The target is a heavy metal-binding domain-containing protein, or possibly one domain of it. Its site spans helices rich in lysine and glutamate, partly hydrophobic strands and neighbouring loops.

Target sequence: MNQFKSTAFHEENDSRIDEVTLSTGNINQKYIVRDIAFVVECFEADLFDPNFKTEDLFLTTKRKLKKKALEYGANAVINCHFEYQQRTRDNKQLLELFAYGTVIQFVQTTIG

Starting antibody Fv: VH: QITLKESGPTLVKPTQTLTLTCTVSGFSVEDYAVHWIRQPPGKALEWLGVIYFSGSLSYNAAFMSRLTITKDNSKNQVVLTMNNMDPVDTATYYCARIGVFHLIFAYWGQGTLVTVSS VL: DIQMTQSPSSLSASVGDRVTITCKASQDIYIFLAWYQQKPGKAPKLLIYDASKRHTGVPDRFSGSGYGTDFTFTISSLQPEDIATYFCQQDVGLPLTFGQGTKLEIK

Predicted complex (target, then binder):
């Protein structure tokens, strides 16, 4: 019953993705700005379906934004914005999620 | 184990187009950016550009008029194309991947020397 | 673009010597500096990141320090296998830029 999953490579960095900080506001620490990251996701989903778990979709979108921070050589995304649009196309309910923010790297200050 | 390997022609005539392929394993180009860096003989490394997992690009402005980076997710490959090659473009070409939380290269291909001459 | 200038361009030392290489950035790069070792015919190998942190598996004799524009790389006791060229790199922004290198030889 073992499925061959190419996603084994995708999960290699799962713990490091989780170490990336997201904030919907600024952070009061010294940092440099690397870039702006933008994520667009489209799901077959209906926000008003009582069996629909909205948090899982936002969690997926959050993780993709964190993943972009990693490839920019960064450890946080601040001033994040999350937007959505519900659409019907070809008799399917589509949910589009948009996320973006400022990709930053904290500057550690050490005594010495 | 993470590996990157450059392949393509080692001799190119002036004005011709260079095409190099980076084949990676141990990670997916759907998850990680791949960078191209070159080193002319006896000189400093020069960063050429990057293709991000989304397909977005950043190029070094010094090369961007001649440089194209593309990828094929199904083959786990990244392709460098550089037009109008000149003898000064003779260099070892590397593909590389950054480590975590830094724009520094923990993983390098072995490199391929490309010679541009008549 | 941020220019990285290394000195010296070449250096000859004996086994057991303390070796020091410097790197200057043309503007403030805070701690965002890496050091690489490159042996002839090989790709660079990452030694130091964030100016002073050793990459996994790098021996303790390799160290780095600095902040801002002036950075130092040190080999505390030179070993025969340390014959290589050493490069600094800034990781503040694109384009990423490298020092021209310091070629280290054993007397």
């Amino acid at each position: 019953m073992n499925q061959f999953k190419s996603t084994a490579f995708h999960e290699e960095n799962d713990s490091r993705i989780d170490e990336v900080t997201l904030s919907t506001g600024n952070i009061n620490q010294k940092y440099i700005v690397r870039d702006i990251a933008f994520v667009v996701e489209c799901f077959e989903a209906d926000l008003f379906d009582p069996n629909f778990k909205t948090e899982d979709l936002f969690l997926t979108t959050k993780r993709k934004l964190k993943k972009k921070a990693l490839e920019y050589g960064a450890n946080a995304v601040i001033n994040c914005h999350f937007e959505y649009q519900q659409r019907t196309r070809d008799n399917k309910q589509l949910l589009e999620l948009f996320a973006y923010g400022t990709v930053i790297q904290f500057v550690q200050t050490t005594i010495g | 184990q993470i590996t990157l390997k450059e392949s393509g022609p080692t001799l190119v005539k002036p004005t011709q187009t260079l095409t190099l392929t980076c084949t990676v394993s141990g990670f997916s180009v759907e998850d990680y950016a791949v960078h191209w860096i070159r080193q002319p003989p006896g000189k400093a490394l020069e960063w050429l550009g990057v293709i991000y997992f989304s397909g977005s690009l950043s190029y070094n402005a010094a090369f961007m008029s001649r440089l194209t980076i593309t990828k094929d997710n199904s083959k786990n490959q990244v392709v460098l194309t550089m037009n109008n090659m000149d003898p000064v473009d003779t260099a070892t070409y590397y593909c590389a991947r950054i480590g975590v939380f830094h724009l520094i290269f923990a993983y390098w291909g072995q490199g391929t020397l490309v010679t541009v001459s008549s | 673009d941020i220019q990285m200038t290394q000195s010296p361009s070449s250096l000859s030392a004996s086994v057991g010597d303390r070796v020091t290489i410097t790197c200057k950035a043309s503007q403030d790069i805070y701690i965002f500096l890496a050091w690489y070792q490159q042996k002839p015919g090989k790709a660079p190998k990452l030694l130091i990141y964030d100016a002073s942190k050793r990459h996994t598996g790098v021996p303790d004799r390799f160290s780095g320090s600095g902040y801002g524009t002036d950075f130092t790389f040190t080999i505390s006791s030179l070993q025969p296998e340390d014959i290589a060229t050493y490069f600094c790199q800034q990781d503040v922004g694109l384009p990423l830029t490298f020092g021209q290198g310091t070629k280290l030889e054993i007397k």

Numbering runs sequentially along each chain. Binder residues are marked VH or VL, and unmarked residues belong to the target. Each mutant is built from and compared with the incumbent, the best design so far. All structures and binding outcomes are computed by a model, not measured.

## Mutant 1

How does binding shift, if at all, with VH A33Q and VL V92F/L94K?

Prediction: It shifts sharply downward, and the starting design remains the incumbent.

Beforehand, the backbones of VH A33 and VL V92 hydrogen-bond to E71 and R34 respectively, while VL L94 has no lasting contact. The mutant cannot be placed reliably on the target. Larger side chains may crowd these close approaches, but no single change can be blamed.

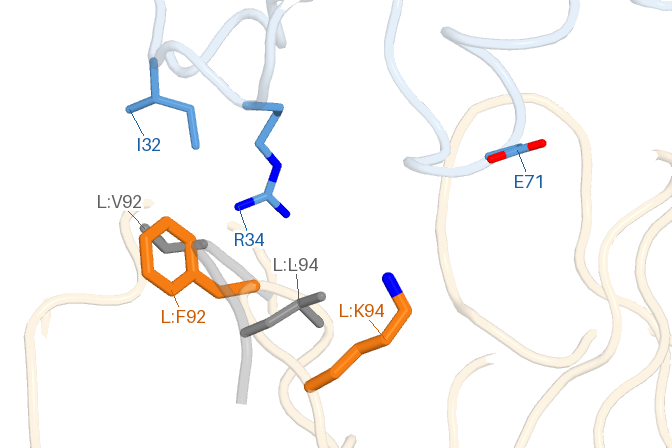
VL V92F/L94K, with old side chains in gray, new ones in orange and target I32, R34 and E71 in blue. Only one of the repeated predictions is pictured each time, with dashes for its possible hydrogen bonds; only those that persist from model to model count as bonds in the text.

## Mutant 2

Is it true, as a colleague thinks, that VH D31L weakens binding?

Prediction: No, binding is comparable, and the incumbent stays.

In CDR-H1, VH D31 forms a salt bridge with K67 and a hydrogen bond to H10. Leucine gives up both and rests against F9, so hydrophobic contact may offset the lost polar bonds.

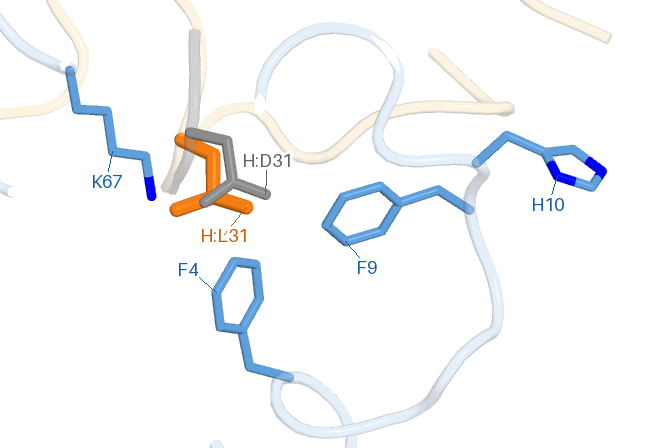
VH D31L with target F4, F9, H10 and K67.

## Mutant 3

Does VH S54E leave affinity as it is?

Prediction: No, affinity increases, and the change is carried forward.

VH S54 in CDR-H2 only grazes K68. In a shifted pose, glutamate lies against that helical lysine and forms a salt bridge, which probably outweighs its closeness to the negative E71.

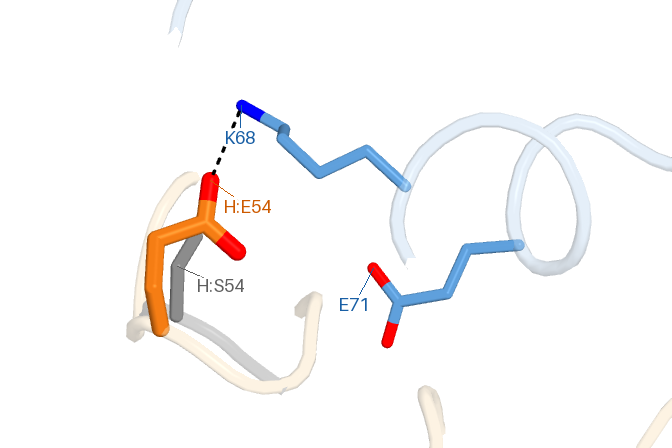
VH S54E with target K68 and E71, the old binder overlaid on the new pose.

## Mutant 4

After VH V100G/F101I/H102S, does the binder hold the target more or less tightly?

Prediction: Apparently neither, so the incumbent stays.

The pose moves, and in CDR-H3, VH G100 retains little of valine's contact with R16. VH I101 loses the ring's contacts with R16, E19 and L70, but sits against A74 and N75 and makes backbone hydrogen bonds with G73 and A74. VH S102 loses histidine's backbone bond to G73. Gains and losses seem to balance.

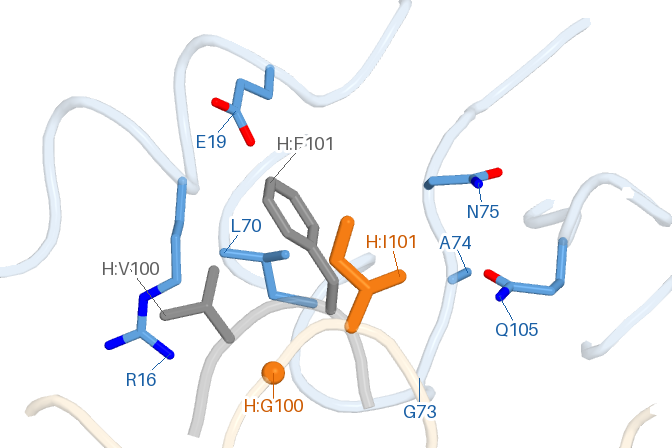
VH V100G/F101I with target R16, E19, L70, G73, A74, N75 and Q105.

## Mutant 5

What shift in binding, if any, comes with VH H102S alone?

Prediction: There is essentially none, and the change is not kept.

Although the pose adjusts, serine preserves the backbone hydrogen bond to G73, and VH S56 gains a bond to K68. The histidine ring appears dispensable.

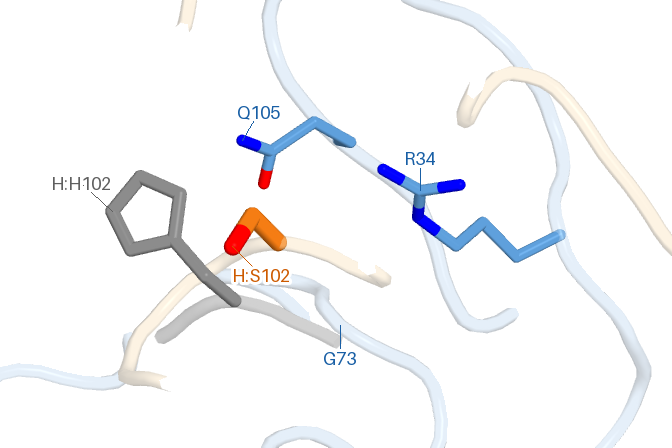
VH H102S with target R34, G73 and Q105.

## Mutant 6

A colleague thinks VH F53E binds more poorly than the incumbent. Is that so?

Prediction: Yes, far more poorly, and it is discarded.

VH F53 in CDR-H2 lies across K64, K67, K68 and E71, its backbone bonded to E71. Glutamate yields no dependable pose. Despite the lysines, this helical patch seems to need a ring against their hydrocarbon stems, and E71 may repel an acid here.

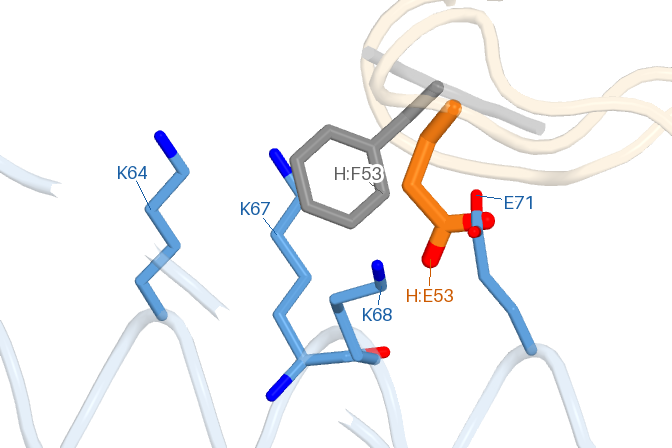
VH F53E overlaid on the earlier design's pose, with target K64, K67, K68 and E71.

## Mutant 7

Is affinity unchanged by VH D31R?

Prediction: No, it drops steeply, and the incumbent stands.

VH D31 pairs with K67, whereas the arginine mutant has no trustworthy placement. Since leucine is tolerated here, losing the salt bridge is an unlikely sole cause. A long, positive side chain facing K67 is the likelier problem.

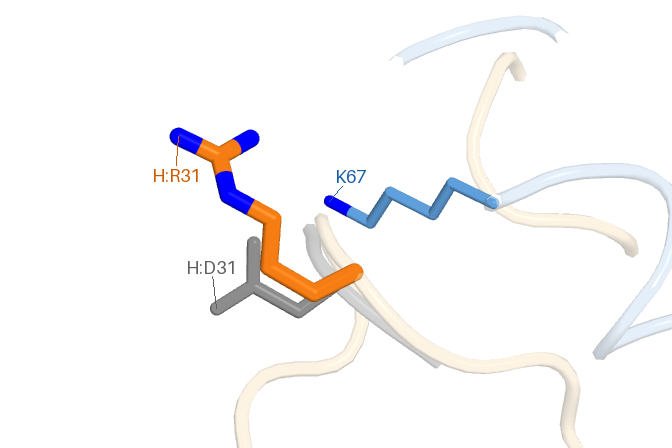
VH D31R overlaid on the earlier design's pose, with target K67.

## Mutant 8

After VH F53W, is the target bound more or less tightly?

Prediction: Less tightly, it seems, so phenylalanine stays.

Tryptophan still meets K64, K67 and E71, but the pose shifts, and both the K68 contact and the backbone bond to E71 disappear. The larger ring probably fits this helix less closely.

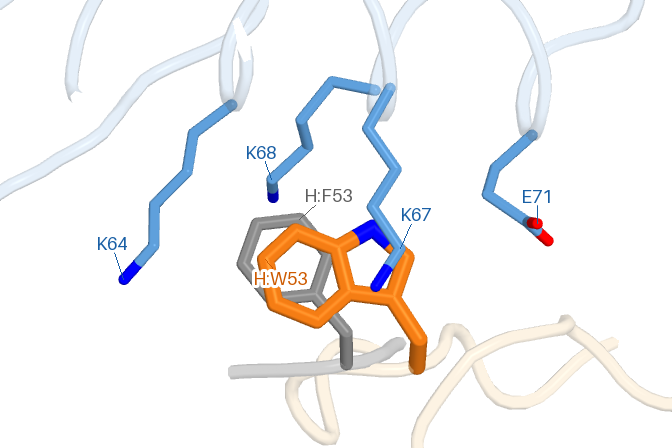
VH F53W with target K64, K67, K68 and E71.

## Mutant 9

Which way, if either, does binding move with VH Y32E/L103Y and VL F32Y?

Prediction: It moves far downward, and none of the changes is kept.

In the incumbent, VH Y32 hydrogen-bonds to the E12 backbone, VH L103 nestles against R34, Y72 and G73, and VL F32 covers I32, Q105 and V107. The model finds no convincing arrangement for the mutant. Added polarity or bulk could disturb any of these spots, and the effects cannot be separated here.

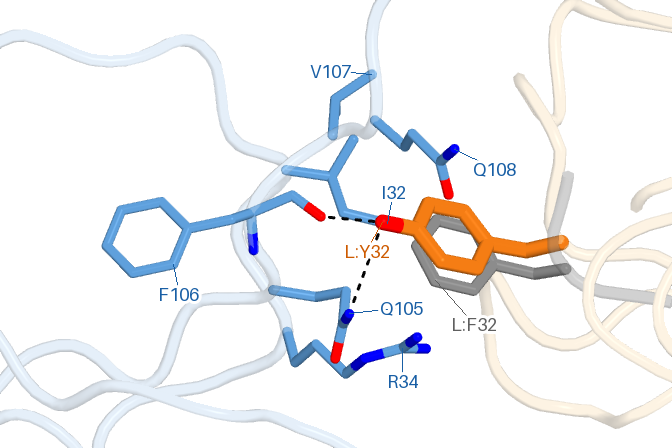
VL F32Y with target I32, R34 and Q105 through Q108.

## Mutant 10

Does VL I31Q bind more poorly than the incumbent, as a colleague supposes?

Prediction: No, it binds more strongly and becomes the incumbent.

VL I31 in CDR-L1 merely brushes V107 and Q108. Glutamine settles against both and hydrogen-bonds to the backbones of F106 and Q108, while framework VL Y67 also gains a bond to the Q108 backbone. An amide suits exposed backbone, apparently enough to outweigh losing the VL F32 contact with V107 and the VL D91 salt bridge to R34.

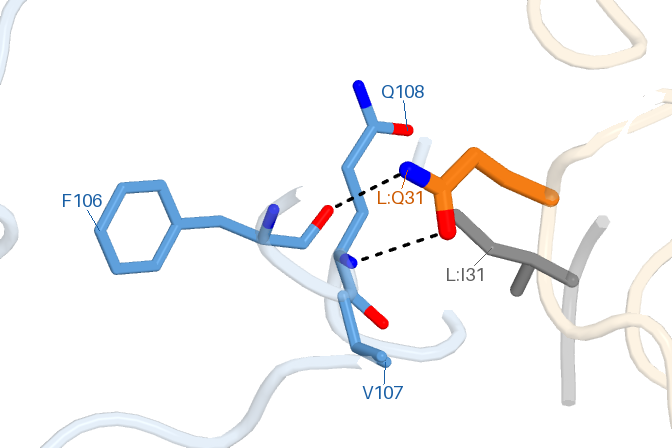
VL I31Q with target F106, V107 and Q108.

## Mutant 11

Does VH L103Y alone leave affinity as it is?

Prediction: No, affinity drops, and leucine is retained.

Tyrosine keeps this CDR-H3 position's contacts with R34 and Y72 but loses G73, suggesting that it is too bulky to sit as closely. Elsewhere, VH I104, VH A106 and VL L46 leave F9. Gains such as the restored VL D91 salt bridge evidently do not compensate.

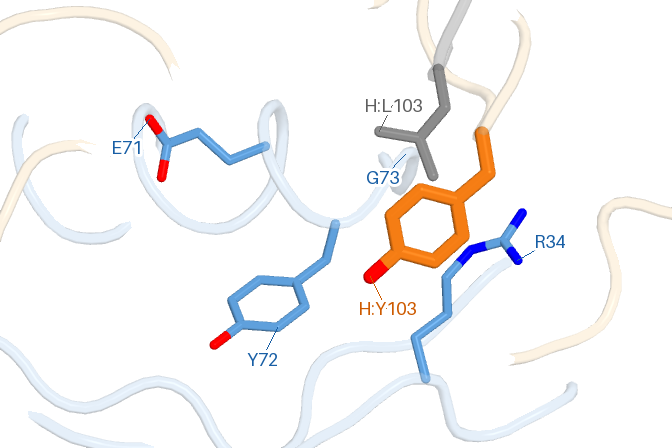
VH L103Y with target R34, E71, Y72 and G73.

## Mutant 12

With VH F101I alone, is binding tighter or looser?

Prediction: Looser, it seems, so the incumbent stays.

VH F101 spans R16, E19, L70 and N75, and its backbone bonds to Q105. In a shifted pose, isoleucine keeps only R16. It lacks the backbone bonds seen in mutant 4, so tolerance of isoleucine may depend on the accompanying loop changes.

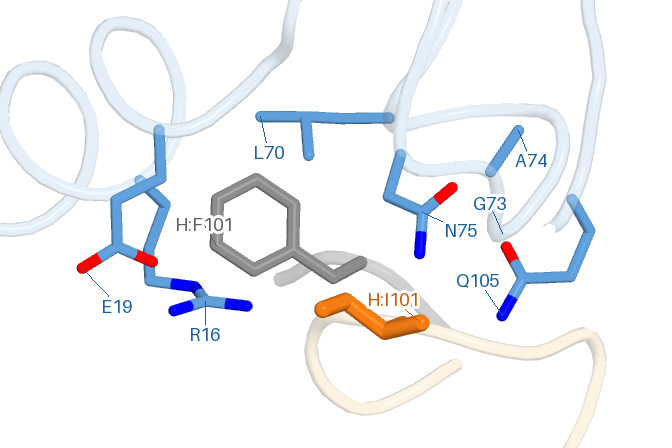
VH F101I with target residues including R16, E19, L70, N75 and Q105.

## Mutant 13

How does binding shift, if at all, with VH F101V?

Prediction: It shifts downward, and the change is dropped.

Valine loses the ring's contacts and only skims G73. The pose moves, and VH L103 parts from R34. Like isoleucine, this small branched side chain probably cannot span the surface that phenylalanine covers.

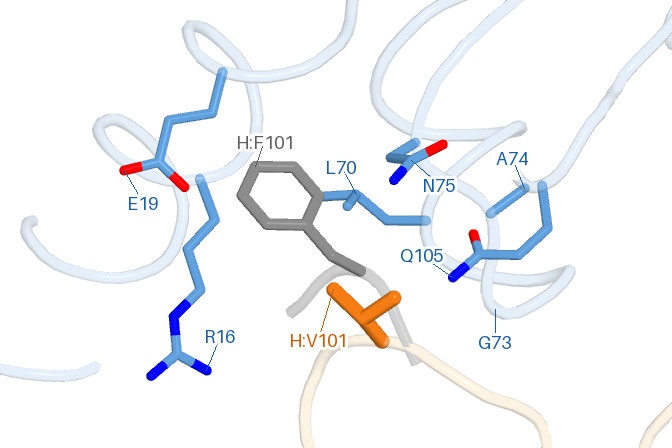
VH F101V with target residues including R16, E19, L70, G73 and N75.

## Mutant 14

Is it true, as a colleague suggests, that VH E54D/V100G/H102S weakens binding?

Prediction: No, it strengthens binding, and all three changes are carried forward.

VH D54 keeps the K68 salt bridge without glutamate's close approach to E71. VH G100 trades valine's contacts with H10 and R16 for a backbone hydrogen bond to R16, while VH S102 gives up F9 and the G73 bond. In the new pose, VH F101 bonds to the A74 backbone and VL D91 regains its salt bridge, though VH R97 nears the positive R16. Less repulsion from E71 and a more flexible loop may both help, but no one change can take the credit.

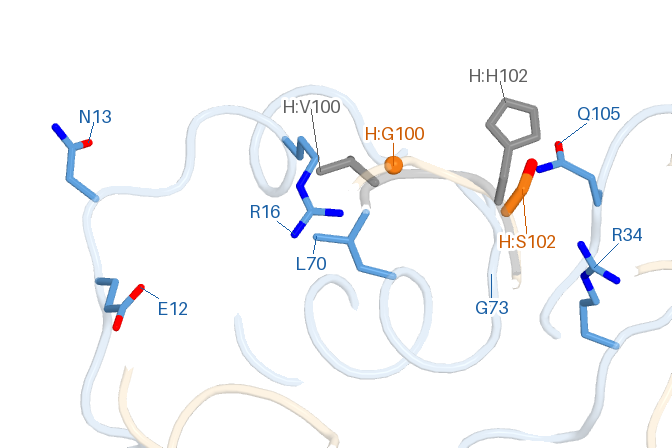
VH V100G/H102S with target residues including R16, R34, G73 and Q105.

## Mutant 15

Is affinity unchanged by VH F27M/S56Q/R97D?

Prediction: Yes, it is about the same, and the incumbent stays.

Neither residue at VH 27 makes lasting contact with the target. VH Q56 hydrogen-bonds to K68, which serine hardly reaches, and VH D97 removes the positive charge beside R16 without gaining a partner. These benefits may be cancelled as VH Y32 loses its packing against E12 and VH F101 its bond to A74.

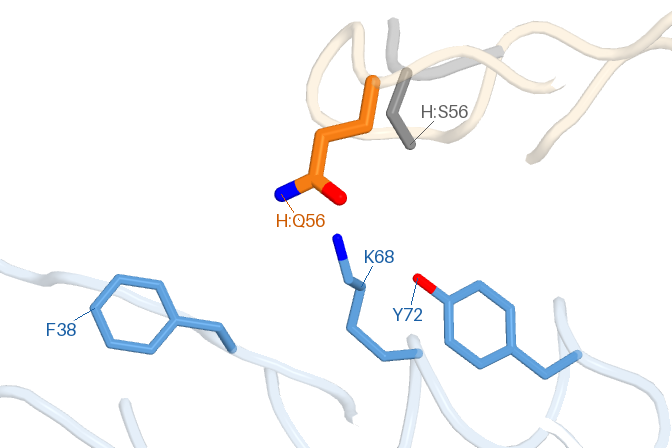
VH S56Q with target F38, K68 and Y72.

## What the target wants

The best design is mutant 14, which carries VH S54D/V100G/H102S and VL I31Q and is predicted to bind far better than the start.

Final sequence: VH: QITLKESGPTLVKPTQTLTLTCTVSGFSVEDYAVHWIRQPPGKALEWLGVIYFDGSLSYNAAFMSRLTITKDNSKNQVVLTMNNMDPVDTATYYCARIGGFSLIFAYWGQGTLVTVSS VL: DIQMTQSPSSLSASVGDRVTITCKASQDIYQFLAWYQQKPGKAPKLLIYDASKRHTGVPDRFSGSGYGTDFTFTISSLQPEDIATYFCQQDVGLPLTFGQGTKLEIK

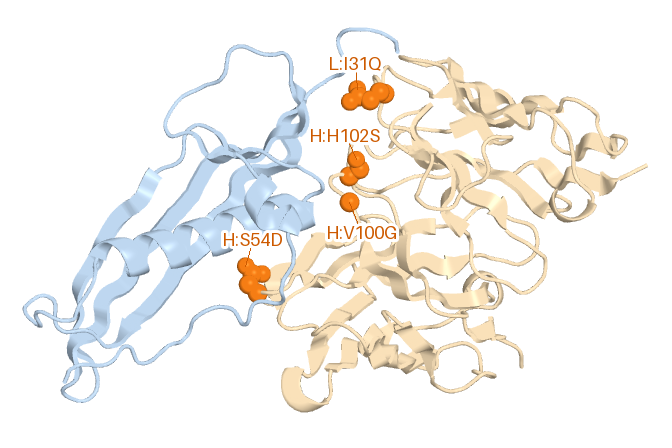
The whole final complex, with the target pale blue, the binder pale orange and side chains that differ from the start as orange spheres.

On the helical side, the predictions favor phenylalanine at VH 53 across K64, K67, K68 and E71, with an acid at VH 54 to pair with K68. In CDR-H3 they favor phenylalanine at VH 101 among R16, E19, L70 and N75, and leucine at VH 103 against R34, Y72 and G73. Small residues at VH 100 and VH 102 do well in combination with VH D54. At VL 31 they favor glutamine, whose amide can bond to the backbone of F106 and Q108.

The predictions disfavor arginine at VH 31, glutamate or tryptophan at VH 53, tyrosine at VH 103, and isoleucine or valine as a lone change at VH 101. Overall, they reward keeping the well-fitted hydrophobic side chains and placing polar partners beside them.